How does an antibody grip a surface that is both acidic and greasy? Our target, a barstar family protein from Enterobacterales, presents helices and loops where carboxylates lie among aromatic and aliphatic side chains. A binder must pay for stripping water from those charges while fitting the nonpolar patches between them.

The target sequence: MIFKFYEKYPSLDISQVFCARIDPEIRLSSELLKSFYYLLWFPGYFGFNWDALNDCLCDLSWIDSKKIVIIHEKLPELLDGEKVIYLDILSHAVLSWQDDNALDFEVYFKQEDKQQIEELLTLAKRNEESKG

The starting antibody Fv: VH: EVQLVESGGGLVQPGGSLRLSCAASGFIFSRYYMHWVRQAPGKGLEWVASISRRGYFIYYADSVKGRFTISADTSKNTAYLQMNSLRAEDTAVYYCARQALRSGKGPRKHFDYWGQGTLVTVSS VL: DIQMTQSPSSLSASVGDRVTITCRASQSIYNRLAWYQQKPGKAPKLLIYSASSLQSGVPSRFSGSRSGTDFTLTISSLQPEDFATYYCQQGLQPPLTFGQGTKVEIK

Predicted complex (target, then binder):
């Protein structure tokens, strides 16, 4: 599985890890994109859309840390189509960094969200096969 | 080896339609943005359209909005450009191009592989 | 939209010459600039990405640099195979835009 799932909030050494905690109260994609902008120090050219999020998560050259962790206490209650896009973007970023030892990039979700996340990622793969 | 092969070009009258195909091989097609870039005879390069991986995001140049549709079929590793209401100024060689995925840290919106191009001529 | 202004539009040079081509963006594009080489009847070929990074397989005589919104492609010692048209391209945001091109001709 590409994401990490936890029951007890992970204990992280903030002197070694750049950590971004996603606010569990987020319900709008605009709020989520703004949260990423501030938490991960996105450059001023960030366009506040999903394509821009994908671009920045696969770059991160402005952050000097060797390890970046994104932690969710709750899968954000976005529109269903947006949840699929968001999770696919995160999954792609994790895979992109696994091919390169330049950065350890990890995404955490709560264990109780695992089944929903796996179902949404399955939808993303089927949409890949049928979208044109 | 990465290959992109365009097809579907030809001679068409103004107002007509053509569908271009870009058959891709040698890479995991679903992980890449695909683009169409055109070049009118004796002119420079003009970006036309893009489709993100998995088709989430689609963009068009203003000159083609409403007339052209980019699409992809990942089961066939093929990108398409449906061109409707063609005009004389659409006459060009049409290239498909793959957006780079990685170059150390993160993708940048630049094109690491291009096809050979297919000529579209719009003339009465 | 981000305009890319490329100069000169053409130049004549001899084998061995140092060649410099410039490209100016109408707004900051950071380092999101690529350079392409195109020979007649062929597709463009990527030379430089991220303003100064050399694409794999491209000879080291090619280099790129950035000063603010001004970008430069340099060929340190022109070779016979380098006579071509060169394009810059901004990769910050759609619509992706190219400079108008610089034709490098044999003198």
């Amino acid at each position: 599985m590409i994401f990490k799932f936890y029951e007890k909030y992970p204990s992280l050494d903030i002197s070694q890890v750049f950590c971004a905690r996603i606010d569990p109260e987020i319900r709008l994609s605009s709020e989520l994109l703004k949260s990423f902008y501030y938490l991960l120090w996105f450059p001023g050219y960030f366009g506040f859309n999903w394509d821009a999020l994908n671009d920045c998560l696969c770059d991160l050259s402005w952050i000097d840390s060797k390890k970046i962790v994104i932690i969710h206490e709750k899968l954000p209650e976005l529109l269903d189509g947006e949840k699929v896009i968001y999770l696919d973007i995160l999954s792609h970023a994790v895979l992109s960094w696994q091919d390169d030892n330049a950065l350890d990039f990890e995404v955490y979700f709560k264990q109780e969200d695992k089944q929903q996340i796996e179902e949404l990622l399955t939808l993303a793969k089927r949409n890949e096969e049928s979208k044109g | 080896e990465v290959q992109l092969v365009e097809s579907g070009g030809g001679l068409v009258q103004p107002g007509g339609s053509l569908r271009l195909s870009c058959a891709a091989s040698g890479f995991i097609f679903s992980r890449y943005y695909m683009h169409w870039v055109r070049q009118a005879p004796g002119k420079g390069l003009e970006w036309v359209a893009s489709i993100s991986r998995r088709g989430y995001f689609i963009y068009y140049a203003d000159s083609v909005k409403g007339r052209f549709t980019i699409s992809a079929d990942t089961s066939k590793n093929t990108a398409y450009l449906q061109m409707n209401s063609l005009r004389a100024e659409d006459t060009a060689v049409y290239y498909c191009a793959r957006q780079a995925l990685r170059s150390g840290k993160g993708p940048r919106k630049h094109f690491d592989y291009w096809g050979q191009g297919t000529l579209v001529t719009v003339s009465s | 939209d981000i305009q890319m202004t490329q100069s000169p539009s053409s130049l004549s040079a001899s084998v061995g010459d140092r060649v410099t081509i410039t490209c100016r963006a109408s707004q900051s594009i950071y380092n999101r600039l690529a350079w392409y080489q195109q020979k007649p009847g062929k597709a463009p070929k990527l030379l430089i990405y991220s303003a100064s990074s050399l694409q794999s397989g491209v000879p080291s005589r090619f280099s790129g640099s950035r000063s603010g919104t001004d970008f430069t492609l340099t060929i340190s010692s022109l070779q016979p195979e380098d006579f071509a048209t060169y394009y810059c391209q901004q990769g910050l945001q759609p619509p992706l835009t190219f400079g108008q091109g610089t034709k490098v001709e044999i003198k």

Nothing here has been made or tested; every structure and binding effect is computed. Numbering runs sequentially along each chain. Binder residues are marked VH or VL, and unmarked contact partners belong to the target.

## Variant 1

We begin with VH arginine 102 to proline and VL tyrosine 30 to leucine. The arginine pairs with Asp100 and hydrogen-bonds to the Ser96 backbone; the tyrosine rests against Tyr45. Predicted affinity falls sharply.

The leucine still meets Tyr45, but the proline trades both polar links for contact with Cys58, which VH Pro107 loses. Either mutation could be responsible.

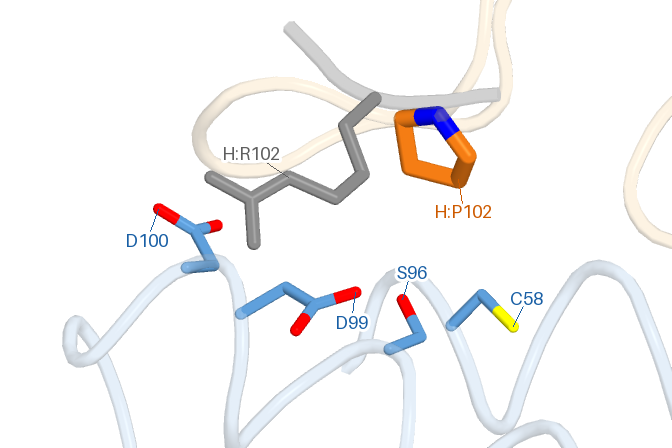
VH arginine 102 to proline near Cys58, Ser96 and Asp100, with the old side chain gray, the new orange and target residues blue. These views use one predicted model apiece and draw its polar contacts as dashes; the text goes by what most predictions agree on, which may be fewer bonds.

## Variant 2

Next is VH arginine 53 to aspartate, in CDR-H2. The arginine bonds to Asn54 and His92 and pairs with Asp88. This mutation loosens predicted binding.

The aspartate makes only a backbone hydrogen bond to Lys131, and VH Ser30 and framework Thr74 release Glu128. Negative charge probably suits the neighborhood of Asp88 poorly.

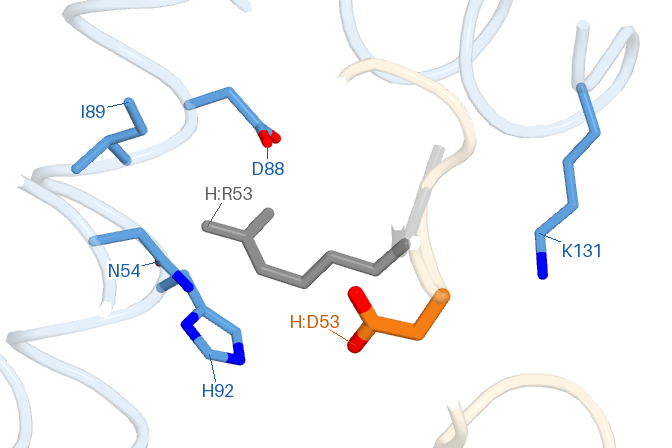
VH arginine 53 to aspartate, with Asn54, Asp88, His92 and Lys131.

## Variant 3

In CDR-H3, take VH arginine 102 to serine and glycine 104 to tyrosine. The arginine holds Ser96 and Asp100; the glycine grazes Trp97 and Asp100. So mutated, the binder is expected to bind much less strongly.

The serine touches Cys58, while the tyrosine meets Ala102 and bonds to Asp100 through its backbone. These apparently cannot replace the arginine's links, though the added bulk may also hurt.

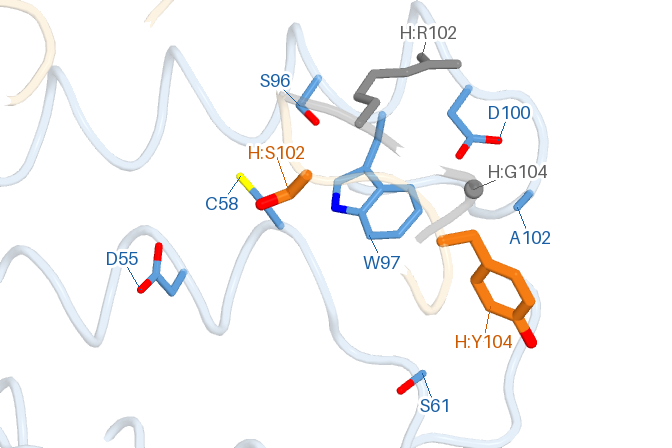
VH arginine 102 to serine and glycine 104 to tyrosine, with Cys58, Ser96, Asp100 and Ala102.

## Variant 4

Now VH isoleucine 58, which has no steady contact, goes to leucine, and VL tyrosine 30, against Tyr45, goes to arginine. Modelled binding is far worse than that of the best design so far.

No reliable bound arrangement emerges, so we have no new contacts to explain it.

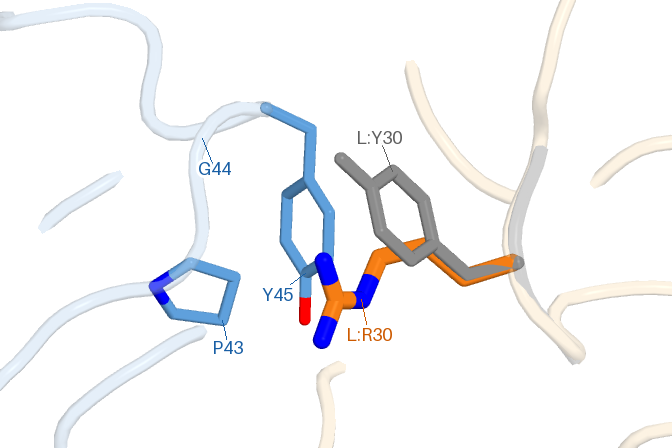
VL tyrosine 30 to arginine, laid onto the earlier pose, with Pro43, Gly44 and Tyr45.

## Variant 5

Consider VH tyrosine 33 to arginine and arginine 102 to glycine. The CDR-H1 tyrosine leans on Asp51 and hydrogen-bonds to it; the arginine holds Ser96 and Asp100. In predicted binding, this variant is inferior.

VH Arg33 pairs with Asp51 and Asp55, while the glycine only brushes Cys58 and Ser96. The new salt bridges seemingly fail to cover the losses.

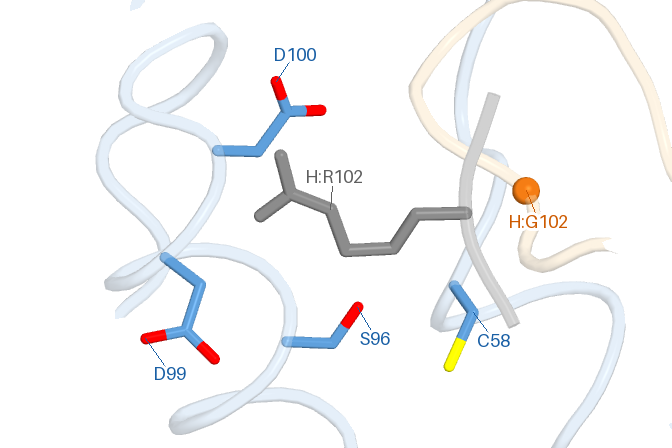
VH arginine 102 to glycine, with Cys58, Ser96 and Asp100.

## Variant 6

Here we have VH arginine 31 to glutamine and phenylalanine 57 to leucine. The arginine skims His92, Leu95 and Asp99; the ring lies against Trp50 and Asp51. Carrying both mutations, the binder forms a much weaker predicted interaction.

Its placement is too uncertain to read. Losing the aromatic contact is one possible cause.

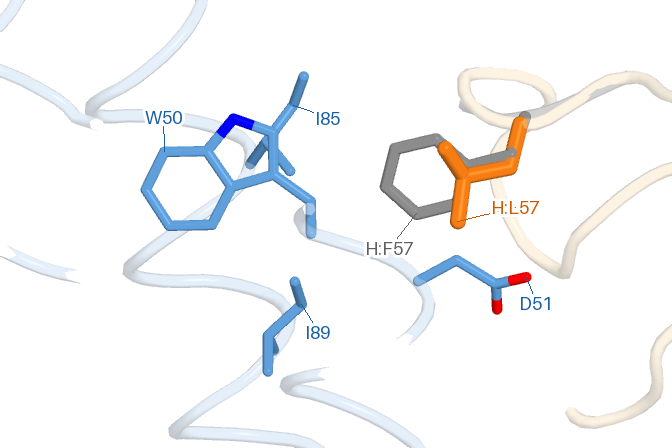
VH phenylalanine 57 to leucine, laid onto the earlier pose, with Trp50, Asp51 and Ile89.

## Variant 7

Next come VH serine 30 to glycine and glycine 106 to tyrosine. The serine hydrogen-bonds to Glu128; the glycine lightly touches Cys58 and Asp59. Computed affinity goes down.

Neither replacement finds a steady partner, and VH Thr74 loses its bond to the Glu128 backbone. Contacts are surrendered for no apparent return.

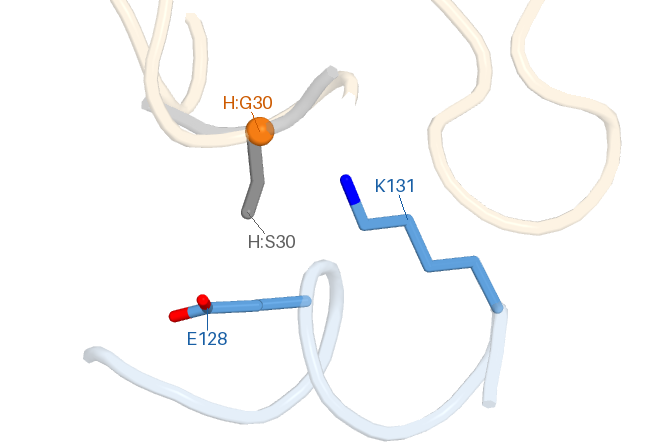
VH serine 30 to glycine, with Glu128 and Lys131.

## Variant 8

VH isoleucine 51, without a steady contact, goes to threonine, and VL tyrosine 30, beside Tyr45, to isoleucine. Built into the best design so far, these mutations greatly loosen predicted binding.

The complex cannot be placed with confidence. Every replacement of VL Tyr30 has fared badly, suggesting that its ring matters, but each came with another mutation.

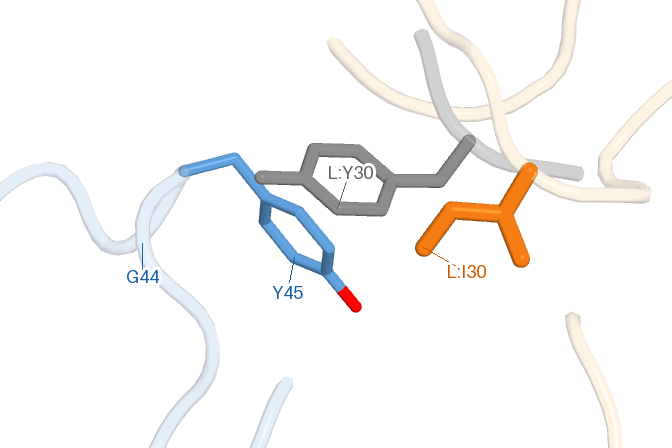
VL tyrosine 30 to isoleucine, with Gly44 and Tyr45.

## Variant 9

Take VH tyrosine 33 to arginine with lysine 109 to arginine. Both original residues engage Asp51, by hydrogen bond and salt bridge respectively. With these changes, we expect the binder to hold less strongly.

Both arginines pair with Asp51, and VH Arg109 adds Asp55. They may compete for one carboxylate, or the tyrosine may be missed, which would also fit variant 5.

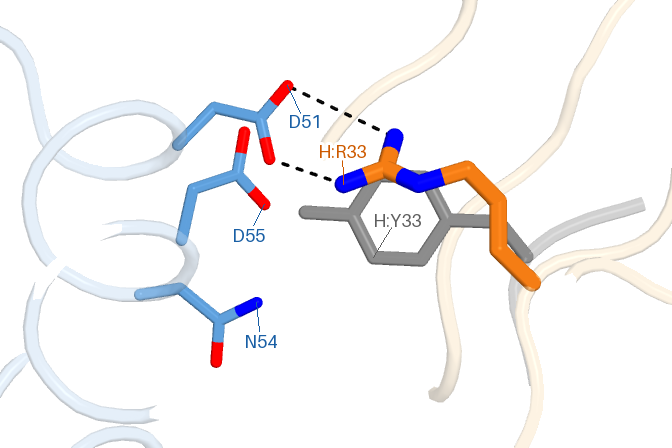
VH tyrosine 33 to arginine, with Asp51, Asn54 and Asp55.

## Variant 10

Now try VH isoleucine 28 to threonine and arginine 53 to histidine. The isoleucine has no steady partner; the arginine engages Asn54, Asp88 and His92. Predicted binding is better, and this replaces the starting Fv as the best design so far.

The threonine remains unengaged, and the histidine keeps only contact with His92. VH Arg31 gains the Leu95 backbone and VH Lys105 gains Ser65 and Leu103, while bonds to Glu128 and VH Arg102's salt bridge disappear. A compact ring may let the loops settle differently, though neither mutation is tried alone.

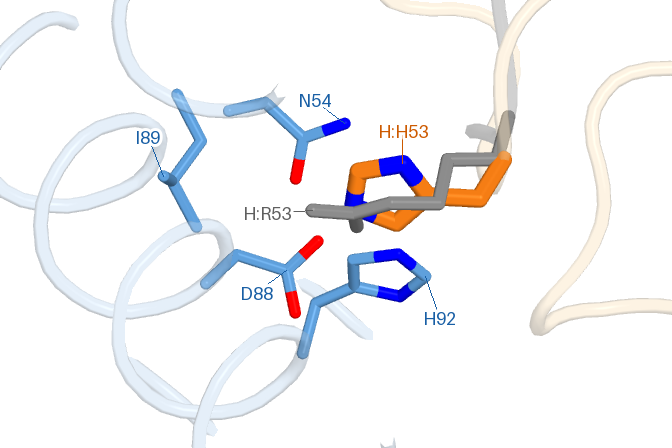
VH arginine 53 to histidine, with Asn54, Asp88 and His92.

## Variant 11

Here is VH lysine 109 to arginine by itself. In the current design, this CDR-H3 lysine scarcely reaches Asp51 and Asp55. In modelled binding the variant is superior, and we carry it forward.

The arginine forms salt bridges with both aspartates and lies against Asp55. Its broad guanidinium group probably spans them better than lysine's amine. That points toward VH Arg33 as the trouble in variant 9, although the background differs.

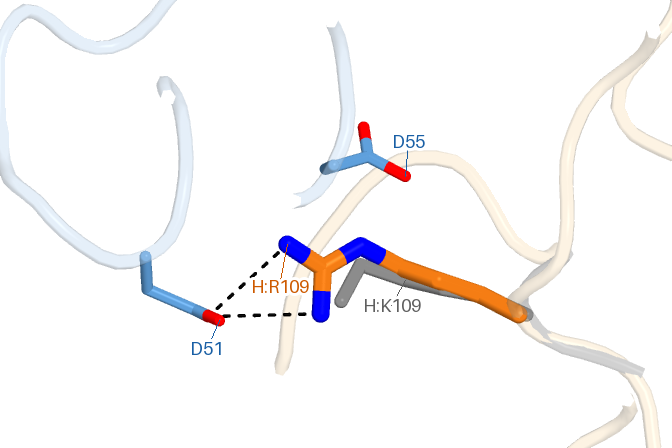
VH lysine 109 to arginine, with Asp51 and Asp55.

## Variant 12

Next are VH arginine 31 to proline and phenylalanine 57 to leucine. The arginine now engages His92, Leu95 and Asp99; the phenylalanine meets Trp50 and Asp51. Carrying these, the binder has a weaker predicted interaction.

The proline keeps contact with His92 and Leu95 but not Asp99, and the leucine moves to Ile89. The binder shifts, separating VH Tyr33 from Asp51 and breaking VH Arg54's salt bridge with Asp88. The phenylalanine may help set the binder's position.

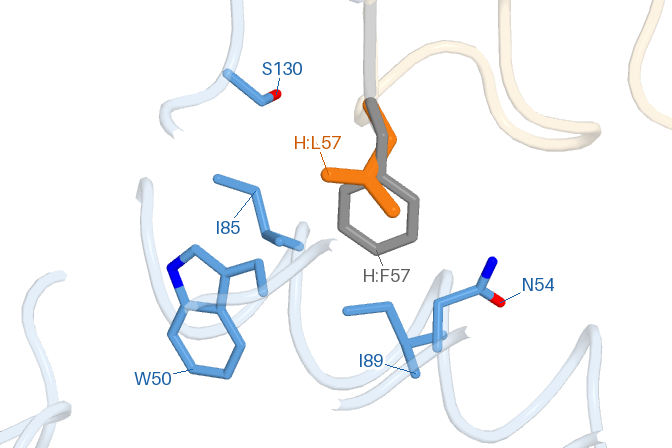
VH phenylalanine 57 to leucine, with the old binder laid onto the new pose, near Trp50 and Ile89.

## Variant 13

Consider VH glycine 104 to tyrosine alone. The glycine's backbone now hydrogen-bonds to Asp100. Predicted affinity drops.

The tyrosine touches Ala102, but that bond goes, along with contacts made by VH Leu101, Arg102 and Lys105. A bulky side chain probably disturbs the loop's fit.

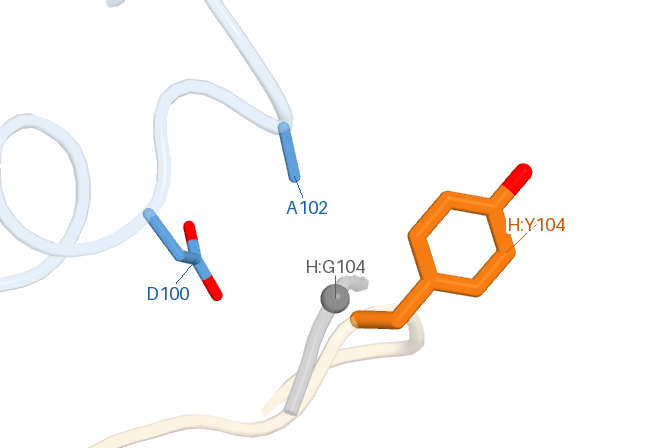
VH glycine 104 to tyrosine, with Asp100 and Ala102.

## Variant 14

Now we have VH arginine 31 to methionine and histidine 53 to tyrosine. The arginine engages His92, Leu95 and Asp99; the histidine rests on His92. Together, the mutations greatly tighten predicted binding, giving a new best design so far.

The methionine gives up the salt bridge but lies along His92, Leu95 and Ser96. The tyrosine keeps His92 and hydrogen-bonds to Asn54, while VH Leu101 gains Cys58 and His92. Closer packing around this helix plausibly outweighs the lost charge pair, though we cannot divide the credit.

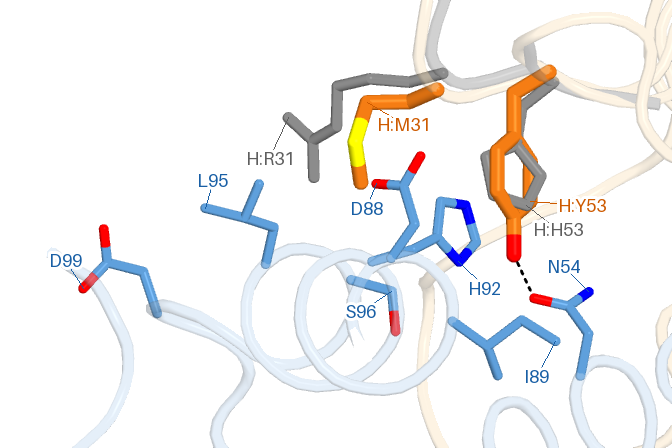
VH arginine 31 to methionine and histidine 53 to tyrosine, with Asn54, His92, Leu95, Ser96 and Asp99.

## Variant 15

Take VH glycine 106 to histidine. The glycine's backbone bonds to both the backbone and side chain of Asp59. So changed, the binder is expected to bind about as strongly, and we keep the glycine.

The bond between backbones goes, the other stays, and VH Pro107 gains contact with Asp59. The exchange looks roughly even.

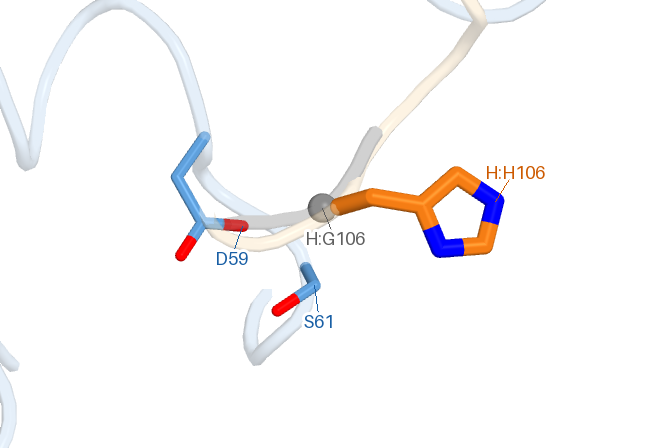
VH glycine 106 to histidine, with Asp59 and Ser61.

## Variant 16

Here VH glycine 104, with its backbone bond to Asp100, goes to phenylalanine. Computed binding is worse than that of the best design so far.

The ring merely grazes Trp97, Asp100 and Ala102, and VH Arg102 and Gly106 each lose a bond to the target's backbone. As with tyrosine, the loop seems to accommodate bulk poorly here.

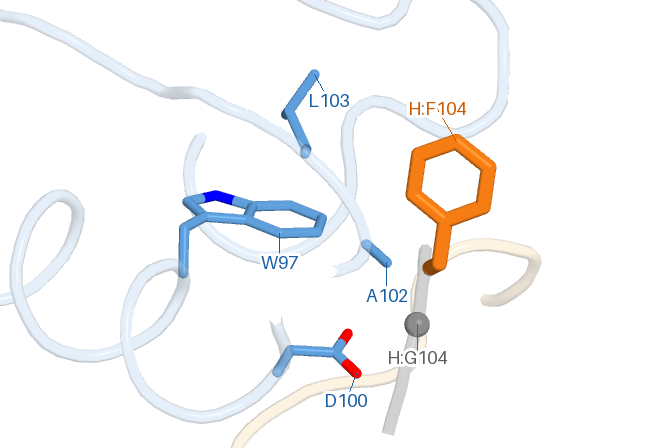
VH glycine 104 to phenylalanine, with Trp97, Asp100 and Ala102.

## Variant 17

Consider VH arginine 54 to valine and VL arginine 32 to tyrosine. The first arginine pairs with Asp88 and Glu128; the second pairs with Asp55 and Asp59 and bonds to Tyr45. In predicted binding, this variant is far inferior.

The valine hardly reaches Glu128 and Lys131, and the tyrosine retains only Tyr45. Leaving both acidic patches without these salt bridges probably explains the fall, though the separate costs are unknown.

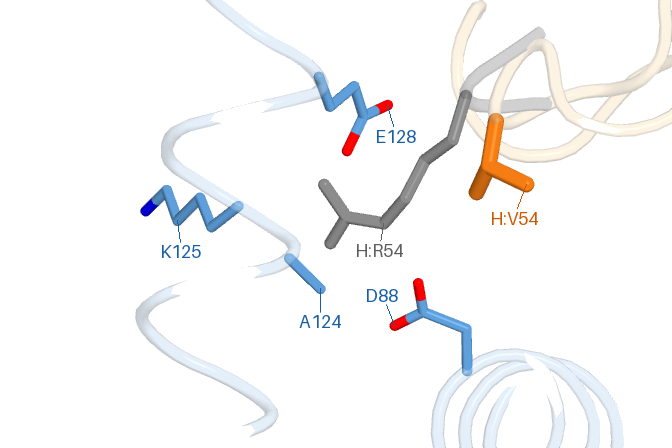
VH arginine 54 to valine, with Asp88, Lys125 and Glu128.

## What this target wants

The best design overall is variant 14, predicted to bind far better than the start. It carries VH Thr28, Met31, Tyr53 and Arg109.

Its sequence: VH: EVQLVESGGGLVQPGGSLRLSCAASGFTFSMYYMHWVRQAPGKGLEWVASISYRGYFIYYADSVKGRFTISADTSKNTAYLQMNSLRAEDTAVYYCARQALRSGKGPRRHFDYWGQGTLVTVSS VL: DIQMTQSPSSLSASVGDRVTITCRASQSIYNRLAWYQQKPGKAPKLLIYSASSLQSGVPSRFSGSRSGTDFTLTISSLQPEDFATYYCQQGLQPPLTFGQGTKVEIK

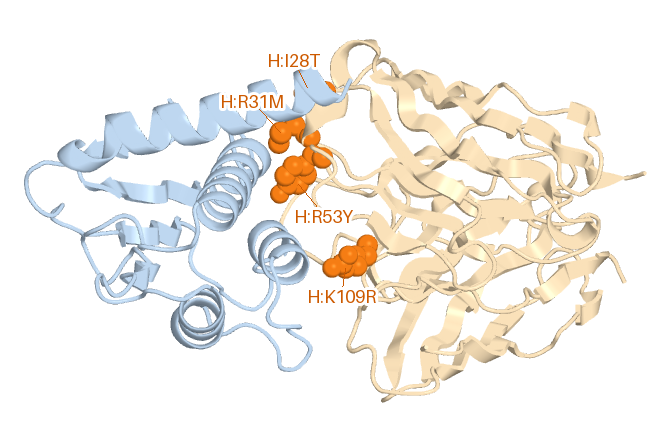
The final complex, with the target pale blue, the binder pale orange and changed side chains as orange spheres.

The predictions favor arginines that each reach paired carboxylates: VH Arg54 at Asp88 and Glu128, VH Arg109 at Asp51 and Asp55, and VL Arg32 at Asp55 and Asp59. Around His92, they favor neutral packing from VH Met31 and Tyr53, supported by VH Leu101.

They also favor keeping VH Tyr33 by Asp51 and Asn54, VH Phe57 on Trp50, VL Tyr30 on Tyr45 and VH Arg102 by Ser96, although that evidence comes from paired mutations. They argue against aspartate at VH 53, aromatic bulk at VH 104, and trading VH Tyr33 for yet another arginine. Even on this acidic surface, positive charge appears to help only in particular places.